A tyrosine, with its broad ring and hydroxyl tip, sits on one strand of the DUF6314 domain-containing protein from Pseudonocardiaceae, the target of this 80-residue minibinder. Every structure and binding outcome here comes from computation, and none has been measured.

The target sequence, possibly one domain of the protein: MQYWPVPDLAAYFGGAWRLDREIRTADGDPAGEVTGTATFTEAGGVLVYHEEGELRLGGYTGPVTRTLHYRPAGPGRAAVHFDHGGFFHDLDLRTGHWTADHPCRADFYRGEYCVTGAARWRQEWAVRGPAKDHVIVSRFTR

The starting binder: MLKEIIEKLLEENGFEVEFDDEDDKYSISFPDLLDLDVSVKATPDSLYKFLKALLDTPDPRNVEKFKELIELVEELKEED

Predicted complex (target, then binder):
Amino acid sequence: MQYWPVPDLAAYFGGAWRLDREIRTADGDPAGEVTGTATFTEAGGVLVYHEEGELRLGGYTGPVTRTLHYRPAGPGRAAVHFDHGGFFHDLDLRTGHWTADHPCRADFYRGEYCVTGAARWRQEWAVRGPAKDHVIVSRFTR
Amino acid sequence: MLKEIIEKLLEENGFEVEFDDEDDKYSISFPDLLDLDVSVKATPDSLYKFLKALLDTPDPRNVEKFKELIELVEELKEED
Repeated sequence: MQYWPVPDLAAYFGGAWRLDREIRTADGDPAGEVTGTATFTEAGGVLVYHEEGELRLGGYTGPVTRTLHYRPAGPGRAAVHFDHGGFFHDLDLRTGHWTADHPCRADFYRGEYCVTGAARWRQEWAVRGPAKDHVIVSRFTR
Repeated sequence: MLKEIIEKLLEENGFEVEFDDEDDKYSISFPDLLDLDVSVKATPDSLYKFLKALLDTPDPRNVEKFKELIELVEELKEED
């Protein structure tokens, strides 16, 4: 797989993206999906990620949102925080590919970023814990 | 009181819950979905549908807790 280097996060990510997310069990069976829009907006030296979409989970359908803060840490690098301020993971996309870990209490999250073109990237998160075991794949295009 | 019981039960099952009194909706944060915020109407019917979908998810690891919440919401929906 050839990755698309991202030495400038704001230049690459800034603006709006179509979001297509899939939630799967550890066995690979479909469990849910989100479709919507994600935006990166520069504010006060921080790249603010905001998504709005519709969750489909079993028979349930309803609106969802999520906000993250990408705090710059050098060329192609950031510290990613949740909206409430807690640290989520580091990021380095100078090669267009990155893997990250987020331990949270008894749970463990392993993420992968893949940038595959000028207007195409994705994340995959494996979530493992005593009460959960699933994979979240988020695809972004524009 | 009913609102407080629902909030407490959701929080006990690992959800972070905030009530929006302008729209009579719960904002429910899913740590296991990377803090995805789901907006659910504050009615027994909407809560039942939401919790039922969670229980029907192919890999719910804490099924006993979700069943207790669903039974409570079913009782509130029927208003016995």

That tyrosine is the target's Tyr60. At the start, the binder's second helix leans against it, the third strand pairs with the target's backbone at Pro63 and Thr65, and the preceding loop reaches an aromatic patch. Replacements are always in the binder, and each mutant is compared with the reference, the best design so far.

Q: Is the Leu34Ala, Val38Ile mutant predicted to lose affinity for the target?

A: Yes, a great deal. Binder loop residue Leu34 lies against the target's Phe88, Tyr109, Trp125 and Ile136, and strand residue Val38 against its Leu55, Tyr60 and Val64. The mutant cannot be placed reliably. Alanine may leave the aromatic patch underfilled, or isoleucine may crowd the strand.

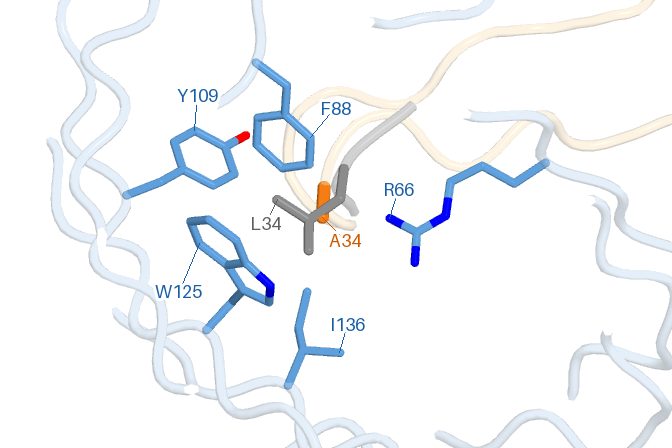
Leu34Ala near target Phe88, Tyr109 and Trp125, with the old side chain gray, the new one orange and target residues blue. Here and below, any dashes link polar atoms that lie close in one sampled model; the description keeps to bonds found in a majority of the models.

Q: How is the Asp37Thr, Thr57Asn mutant predicted to fare against the reference?

A: It fares better and becomes the reference. Thr37 keeps the backbone hydrogen bond to target Thr65, and threonine generally suits strands better than aspartate. On the helix, Asn57 rests against target Leu57, which threonine only grazed. Either replacement could be responsible.

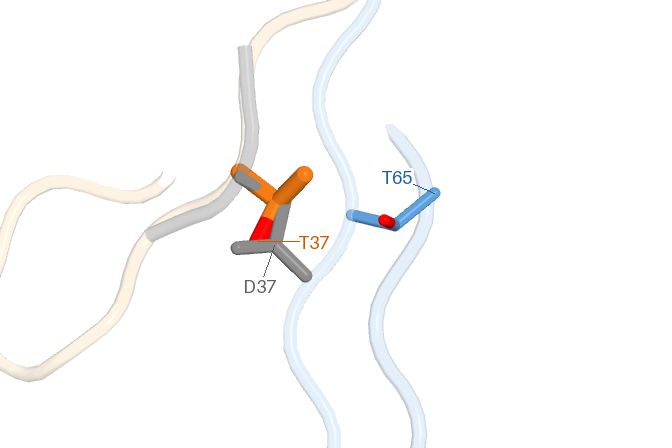
Asp37Thr beside target Thr65.

Q: Is binding predicted to improve with Leu33Pro and Pro58Gly?

A: Yes, and both are kept. Leu33 lay against the target's Ile23 and Ile136. The binder now shifts, so that Pro33 meets target Phe88, Tyr109 and Val127 and hydrogen-bonds through its backbone to Arg66. Proline rings often nestle well against aromatics. Binder Asp32 also escapes the like charge of target Asp107. Position 58 has no lasting contact either way, though glycine could help indirectly.

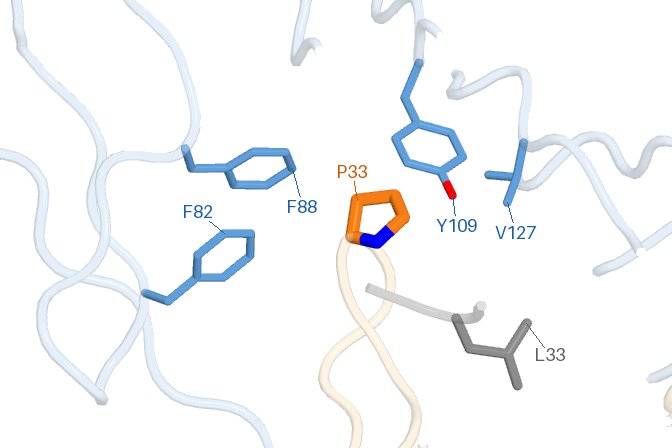
Leu33Pro near target Phe88, Tyr109 and Val127, with the old binder laid onto the new pose.

Q: Do the predictions say to avoid Phe30Leu with Arg61Leu?

A: Yes, predicted binding drops. These loop residues, Phe30 and Arg61, touch the target's Leu55 and Pro130 respectively, and neither leucine holds a contact. The shorter side chains probably fall short of those partners.

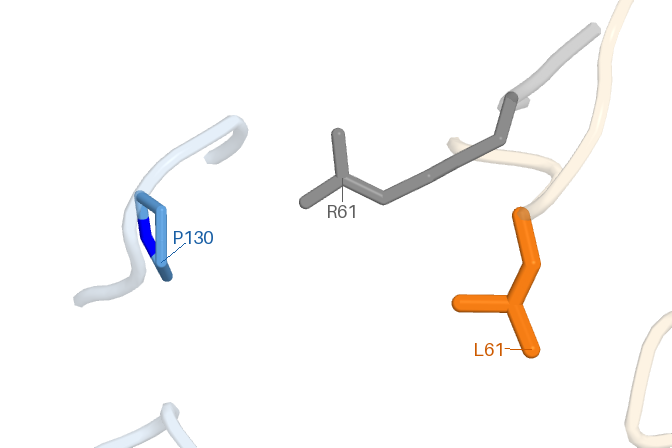
Arg61Leu near target Pro130.

Q: Does the Leu36Ile, Val38Ala mutant lose predicted affinity?

A: No, it gains affinity and becomes the reference. Leu36 touched target Val64, whereas Ile36 also reaches Leu55 and Arg66, and binder Asp35 forms a salt bridge with that arginine. Ala38 gives up valine's packing against target Tyr60 and Val64, only brushing the strand. Better packing at 36 may outweigh this, or the smaller neighbour may make room for it.

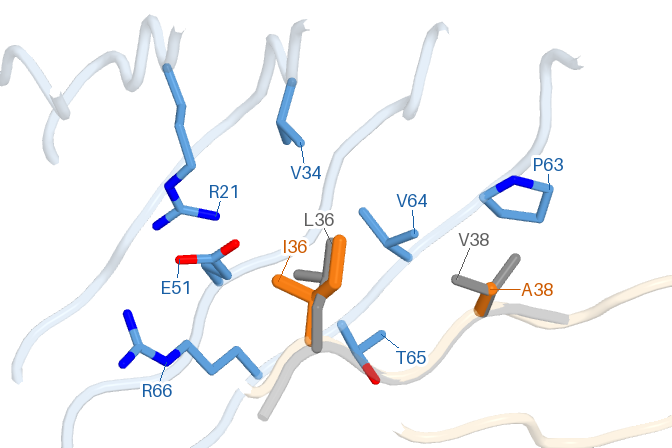
Leu36Ile and Val38Ala near target Pro63, Val64 and Arg66.

Q: How does Asn57Ser compare with the reference in the model?

A: It fares far worse. Serine still touches target Leu57, but the binder shifts, losing its Asp35 salt bridge to target Arg66 and its Ile36 contact with target Leu55. Asparagine may help set the binder's orientation, though the local contacts do not show how.

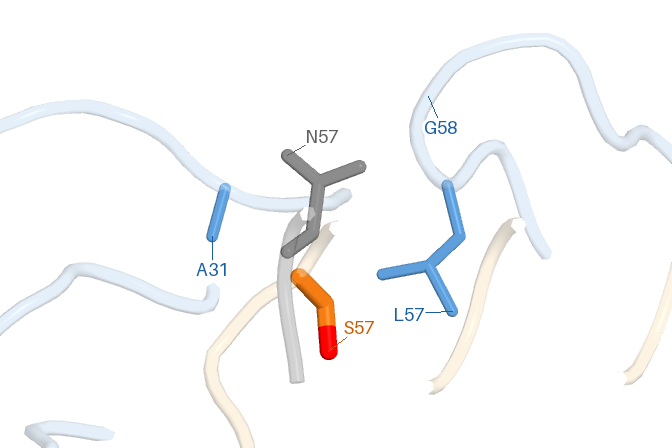
Asn57Ser near target Ala31, Leu57 and Gly58.

Q: Should the binder be expected to bind better with Phe50Val and Asn57Arg?

A: No, far worse, and no dependable complex emerges. On the binder's helix, Phe50 meets target Tyr60 and Asn57 meets target Leu57. Valine removes an aromatic ring while arginine brings length and charge to a nonpolar contact, and either might unseat the helix.

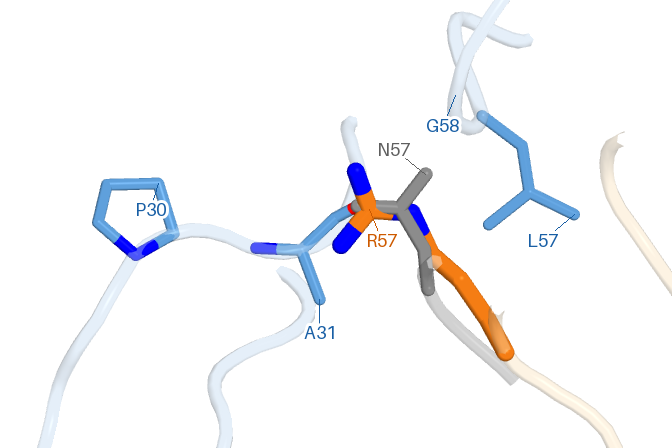
Asn57Arg near target Pro30, Ala31 and Leu57.

Q: Going by the model, should Phe50Met be avoided?

A: Yes, predicted binding falls sharply, and again the binder's position is uncertain. Methionine is hydrophobic but flexible, so the contact with target Tyr60 seems to need more than a greasy side chain. Phenylalanine may also brace the binder's own fold.

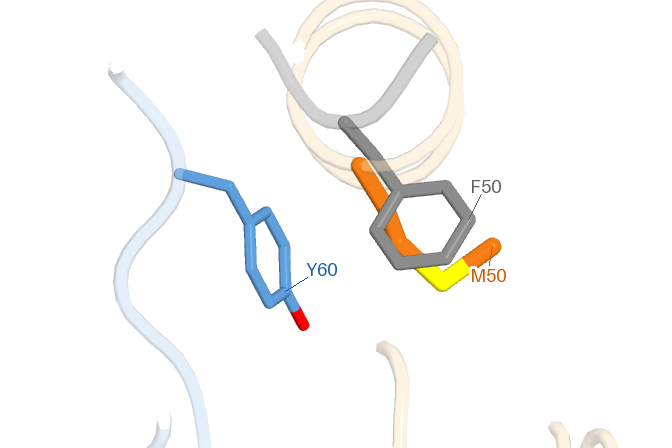
Phe50Met near target Tyr60.

Q: Is Asp32Ala expected to cost affinity?

A: No, predicted affinity rises, and this mutant is the new reference. Alanine keeps the loop's contacts with target Phe82 and Tyr109, although a backbone hydrogen bond to the latter goes. A methyl group probably suits these rings better than a carboxylate, which is costly to strip of water. Elsewhere, binder Asn57 and Asp59 both gain contacts, with target Ala31 and Ala131 respectively.

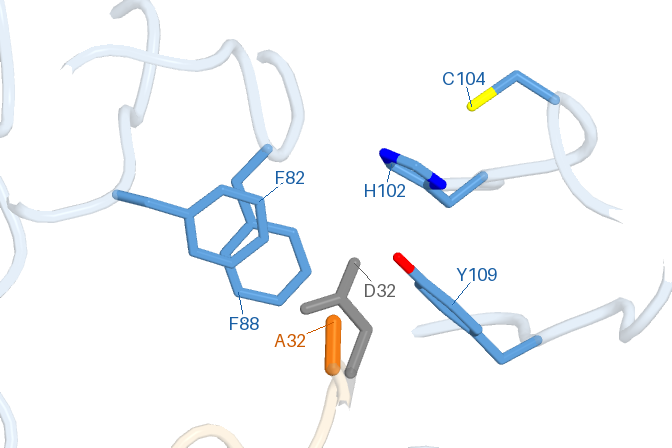
Asp32Ala near target Phe82, Phe88 and Tyr109.

Q: How does the Ala53Gly, Arg61Lys mutant fare in the prediction?

A: About equally, so the reference stays. Lysine loses Arg61's salt bridge to target Asp107 and its contact with Pro130, suggesting that neither is essential. On the helix, Gly53 scarcely reaches target Leu57, which alanine touched, but binder Leu54 takes up that contact and may compensate.

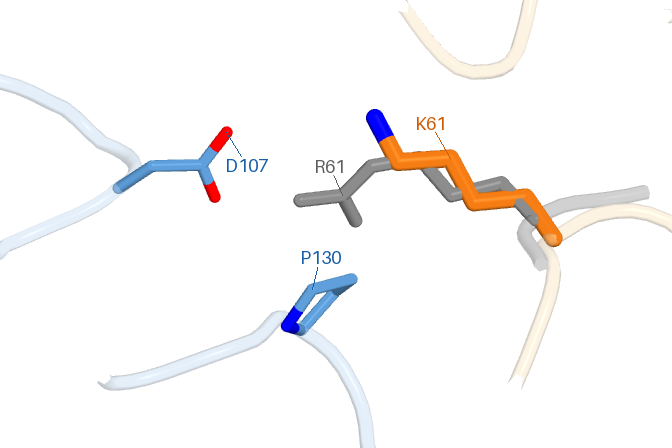
Arg61Lys near target Asp107 and Pro130.

Q: Does the modelled binder bind better with Ile36Val and Val40Ala?

A: No, far worse, with no trustworthy placement. Ile36 spans the target's Leu55, Val64 and Arg66, and strand residue Val40 adjoins its Tyr60. Both replacements trim hydrophobic bulk, plausibly loosening the paired strand at both ends.

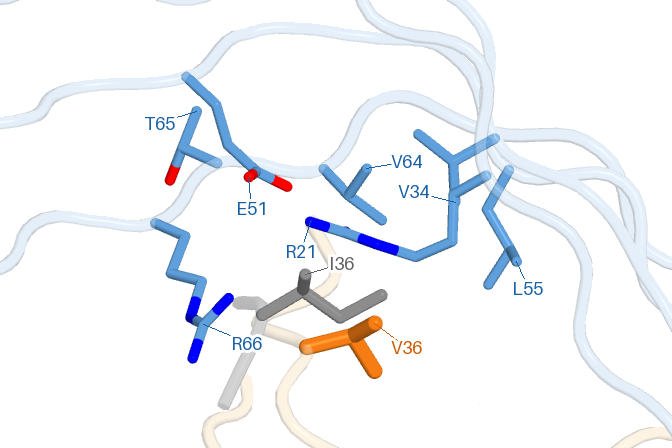
Ile36Val near target Leu55, Val64 and Arg66.

Q: Is Phe50Tyr with Pro60Ala a combination the predictions advise against?

A: Yes, strongly. Tyr50 still meets target Tyr60, and Ala60, like the proline, only skims target Pro130. However, binder Asp59 loses its hydrogen bonds to the backbone of target Ala131 and Lys132. The added hydroxyl may fit poorly, or the loop may slacken without proline.

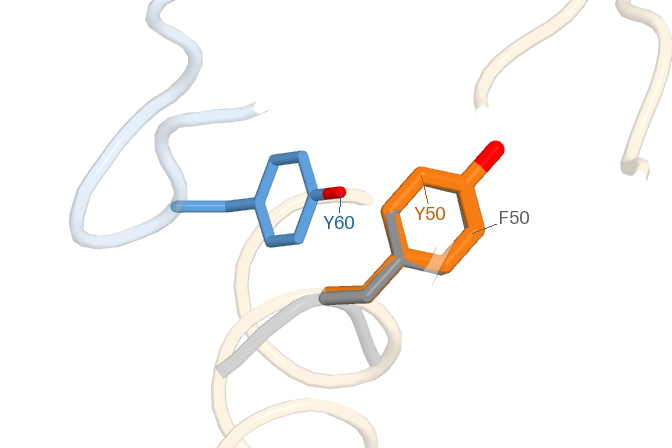
Phe50Tyr beside target Tyr60.

Q: Does the Leu34Asp, Ile36Trp mutant lose affinity in the model?

A: Yes, heavily. Leu34 now sits against target Ile23 and Ile136. Aspartate hydrogen-bonds to target His134 but leaves Ile23, putting charge beside a nonpolar surface. Trp36 abandons target Leu55 and Arg66 for Arg21, Ile23 and Ile136, perhaps because it is too large for isoleucine's place. Binder Asp59 again loses its hydrogen bonds.

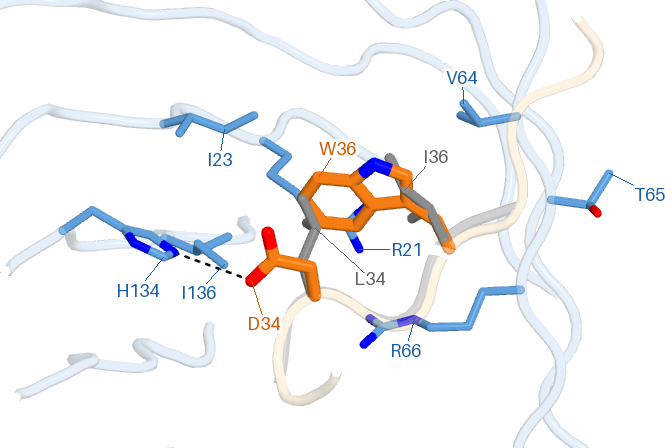
Ile36Trp and Leu34Asp near target Arg21, Ile23, His134 and Ile136.

Q: How is the Asn57Gly, Pro60Asp mutant expected to compare with the reference?

A: It fares much worse. Glycine forfeits asparagine's contacts with target Ala31 and Leu57, while Asp60 merely grazes target Ala131 and Lys132. Binder Lys49 also parts from target Tyr60. Both replacements add backbone freedom, which may unsettle the helix end and the following loop.

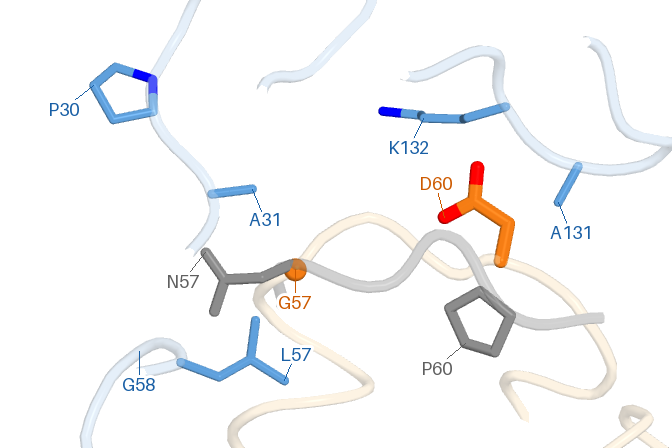
Asn57Gly and Pro60Asp near target Ala31, Leu57, Ala131 and Lys132.

Q: Do Pro33Ser and Lys49Arg give better predicted binding?

A: No, much worse. Pro33 sits among target Phe88, Tyr109, Trp125 and Val127, whereas serine hardly contacts anything but Ile136. The binder shifts, and its Leu34 moves from the target's isoleucines to Phe88. Arg49, on the helix, keeps little of lysine's contact with target Tyr60. Vacating the aromatic patch seems the likelier cause, though it is not tested alone.

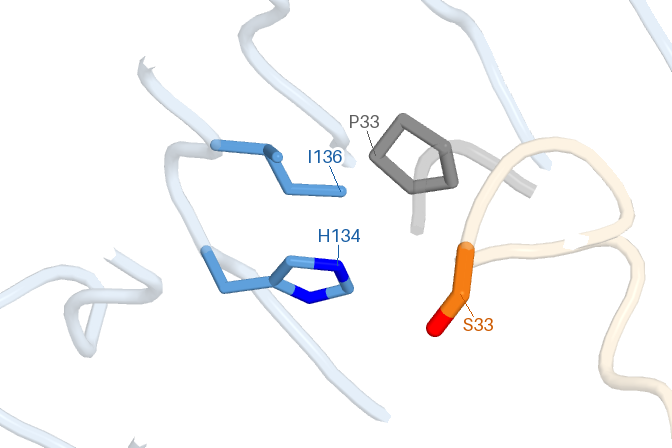
Pro33Ser near target His134 and Ile136, with the old binder laid onto the new pose.

Q: On the predictions, should Asp59Phe be avoided?

A: Not necessarily; it is about neutral, and the reference stays. Asp59 lies along the target's Pro130 loop, hydrogen-bonding to the backbone of Ala131 and Lys132. Phenylalanine instead rests against target Leu57 and His134, apparently trading polar contacts for nonpolar ones of similar worth.

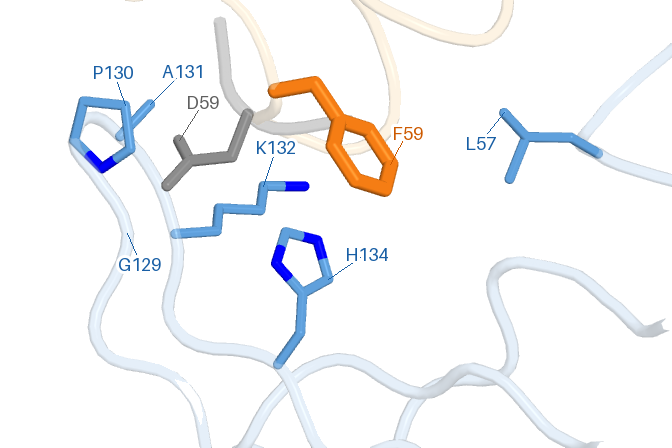
Asp59Phe near target Leu57, Ala131, Lys132 and His134.

Q: Is affinity predicted to fall with Ala38Glu and Asp59Asn?

A: Yes, steeply. Where alanine made light contact, Glu38 presses against target Tyr60, Gly62 and Val64 and hydrogen-bonds to the tyrosine, while binder Ser39 and Val40 lose their contacts with it. Asn59 retains only a backbone hydrogen bond to target Lys132. Since position 59 tolerates phenylalanine, glutamate intruding beside the paired strands is the stronger suspect.

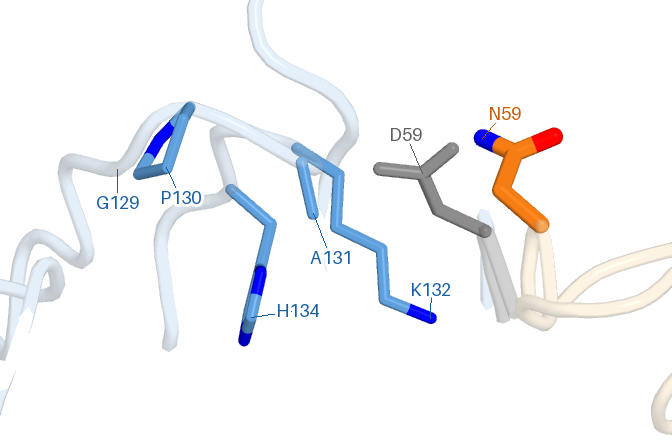
Asp59Asn near target Pro130, Ala131 and Lys132.

Q: Briefly, what is the predicted showing of the Ala32Ser, Leu34Val mutant?

A: It fares far worse. Ser32 loses target Phe82 and only skirts Tyr109. Val34 keeps its backbone hydrogen bond to target Arg66 but no longer reaches Ile23 and Ile136. Added polarity and shortened reach may both weaken this loop's fit.

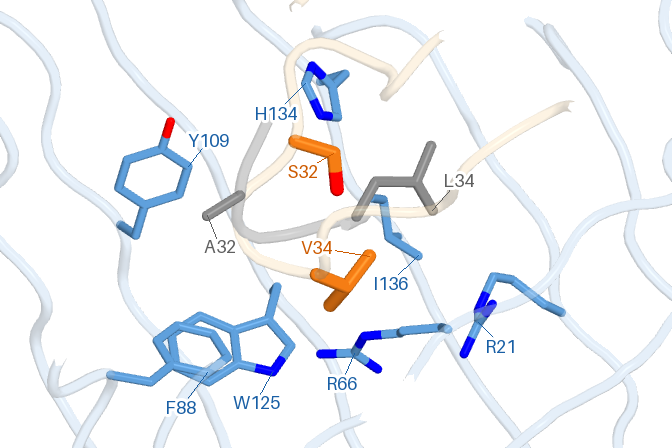
Leu34Val and Ala32Ser near target Arg66, Tyr109 and Ile136.

The best design overall is the reference established by Asp32Ala, which also carries Leu33Pro, Leu36Ile, Asp37Thr, Val38Ala, Thr57Asn and Pro58Gly. It is predicted to bind far better than the start, with a confidently modelled interface.

Its sequence: MLKEIIEKLLEENGFEVEFDDEDDKYSISFPAPLDITASVKATPDSLYKFLKALLDNGDPRNVEKFKELIELVEELKEED

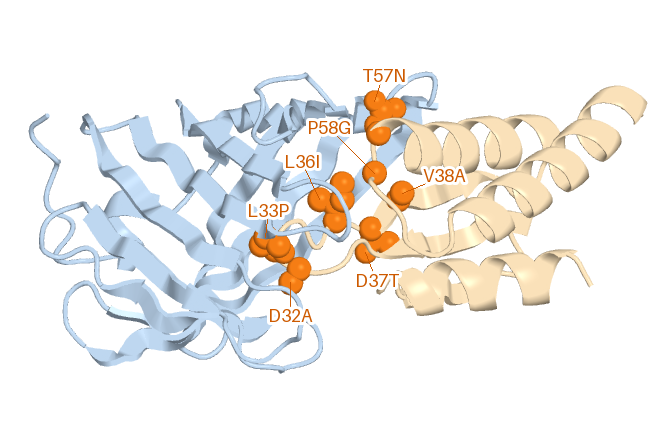
The final complex, with the target pale blue, the binder pale orange and side chains that differ from the start as orange spheres.

The predictions favor a nonpolar binder loop: alanine at 32 against target Phe82 and Tyr109, proline at 33 in the aromatic patch, leucine at 34 reaching target Ile23 and Ile136, and isoleucine at 36 beside target Leu55 and Val64. Next, binder Thr37 and Ser39 pair with the target's strand, with a small residue between them. On the helix, the model favors phenylalanine at 50 against target Tyr60 and asparagine at 57 against target Leu57, while loop positions 59 and 61 accept some substitution.

The clearest things to avoid are methionine at 50 and serine at 57, each predicted to do great harm alone. Paired replacements also caution, less conclusively, against polar side chains at 32 to 34, shrinking 34 or 40, valine or tryptophan at 36, glutamate at 38, and giving up proline at 60.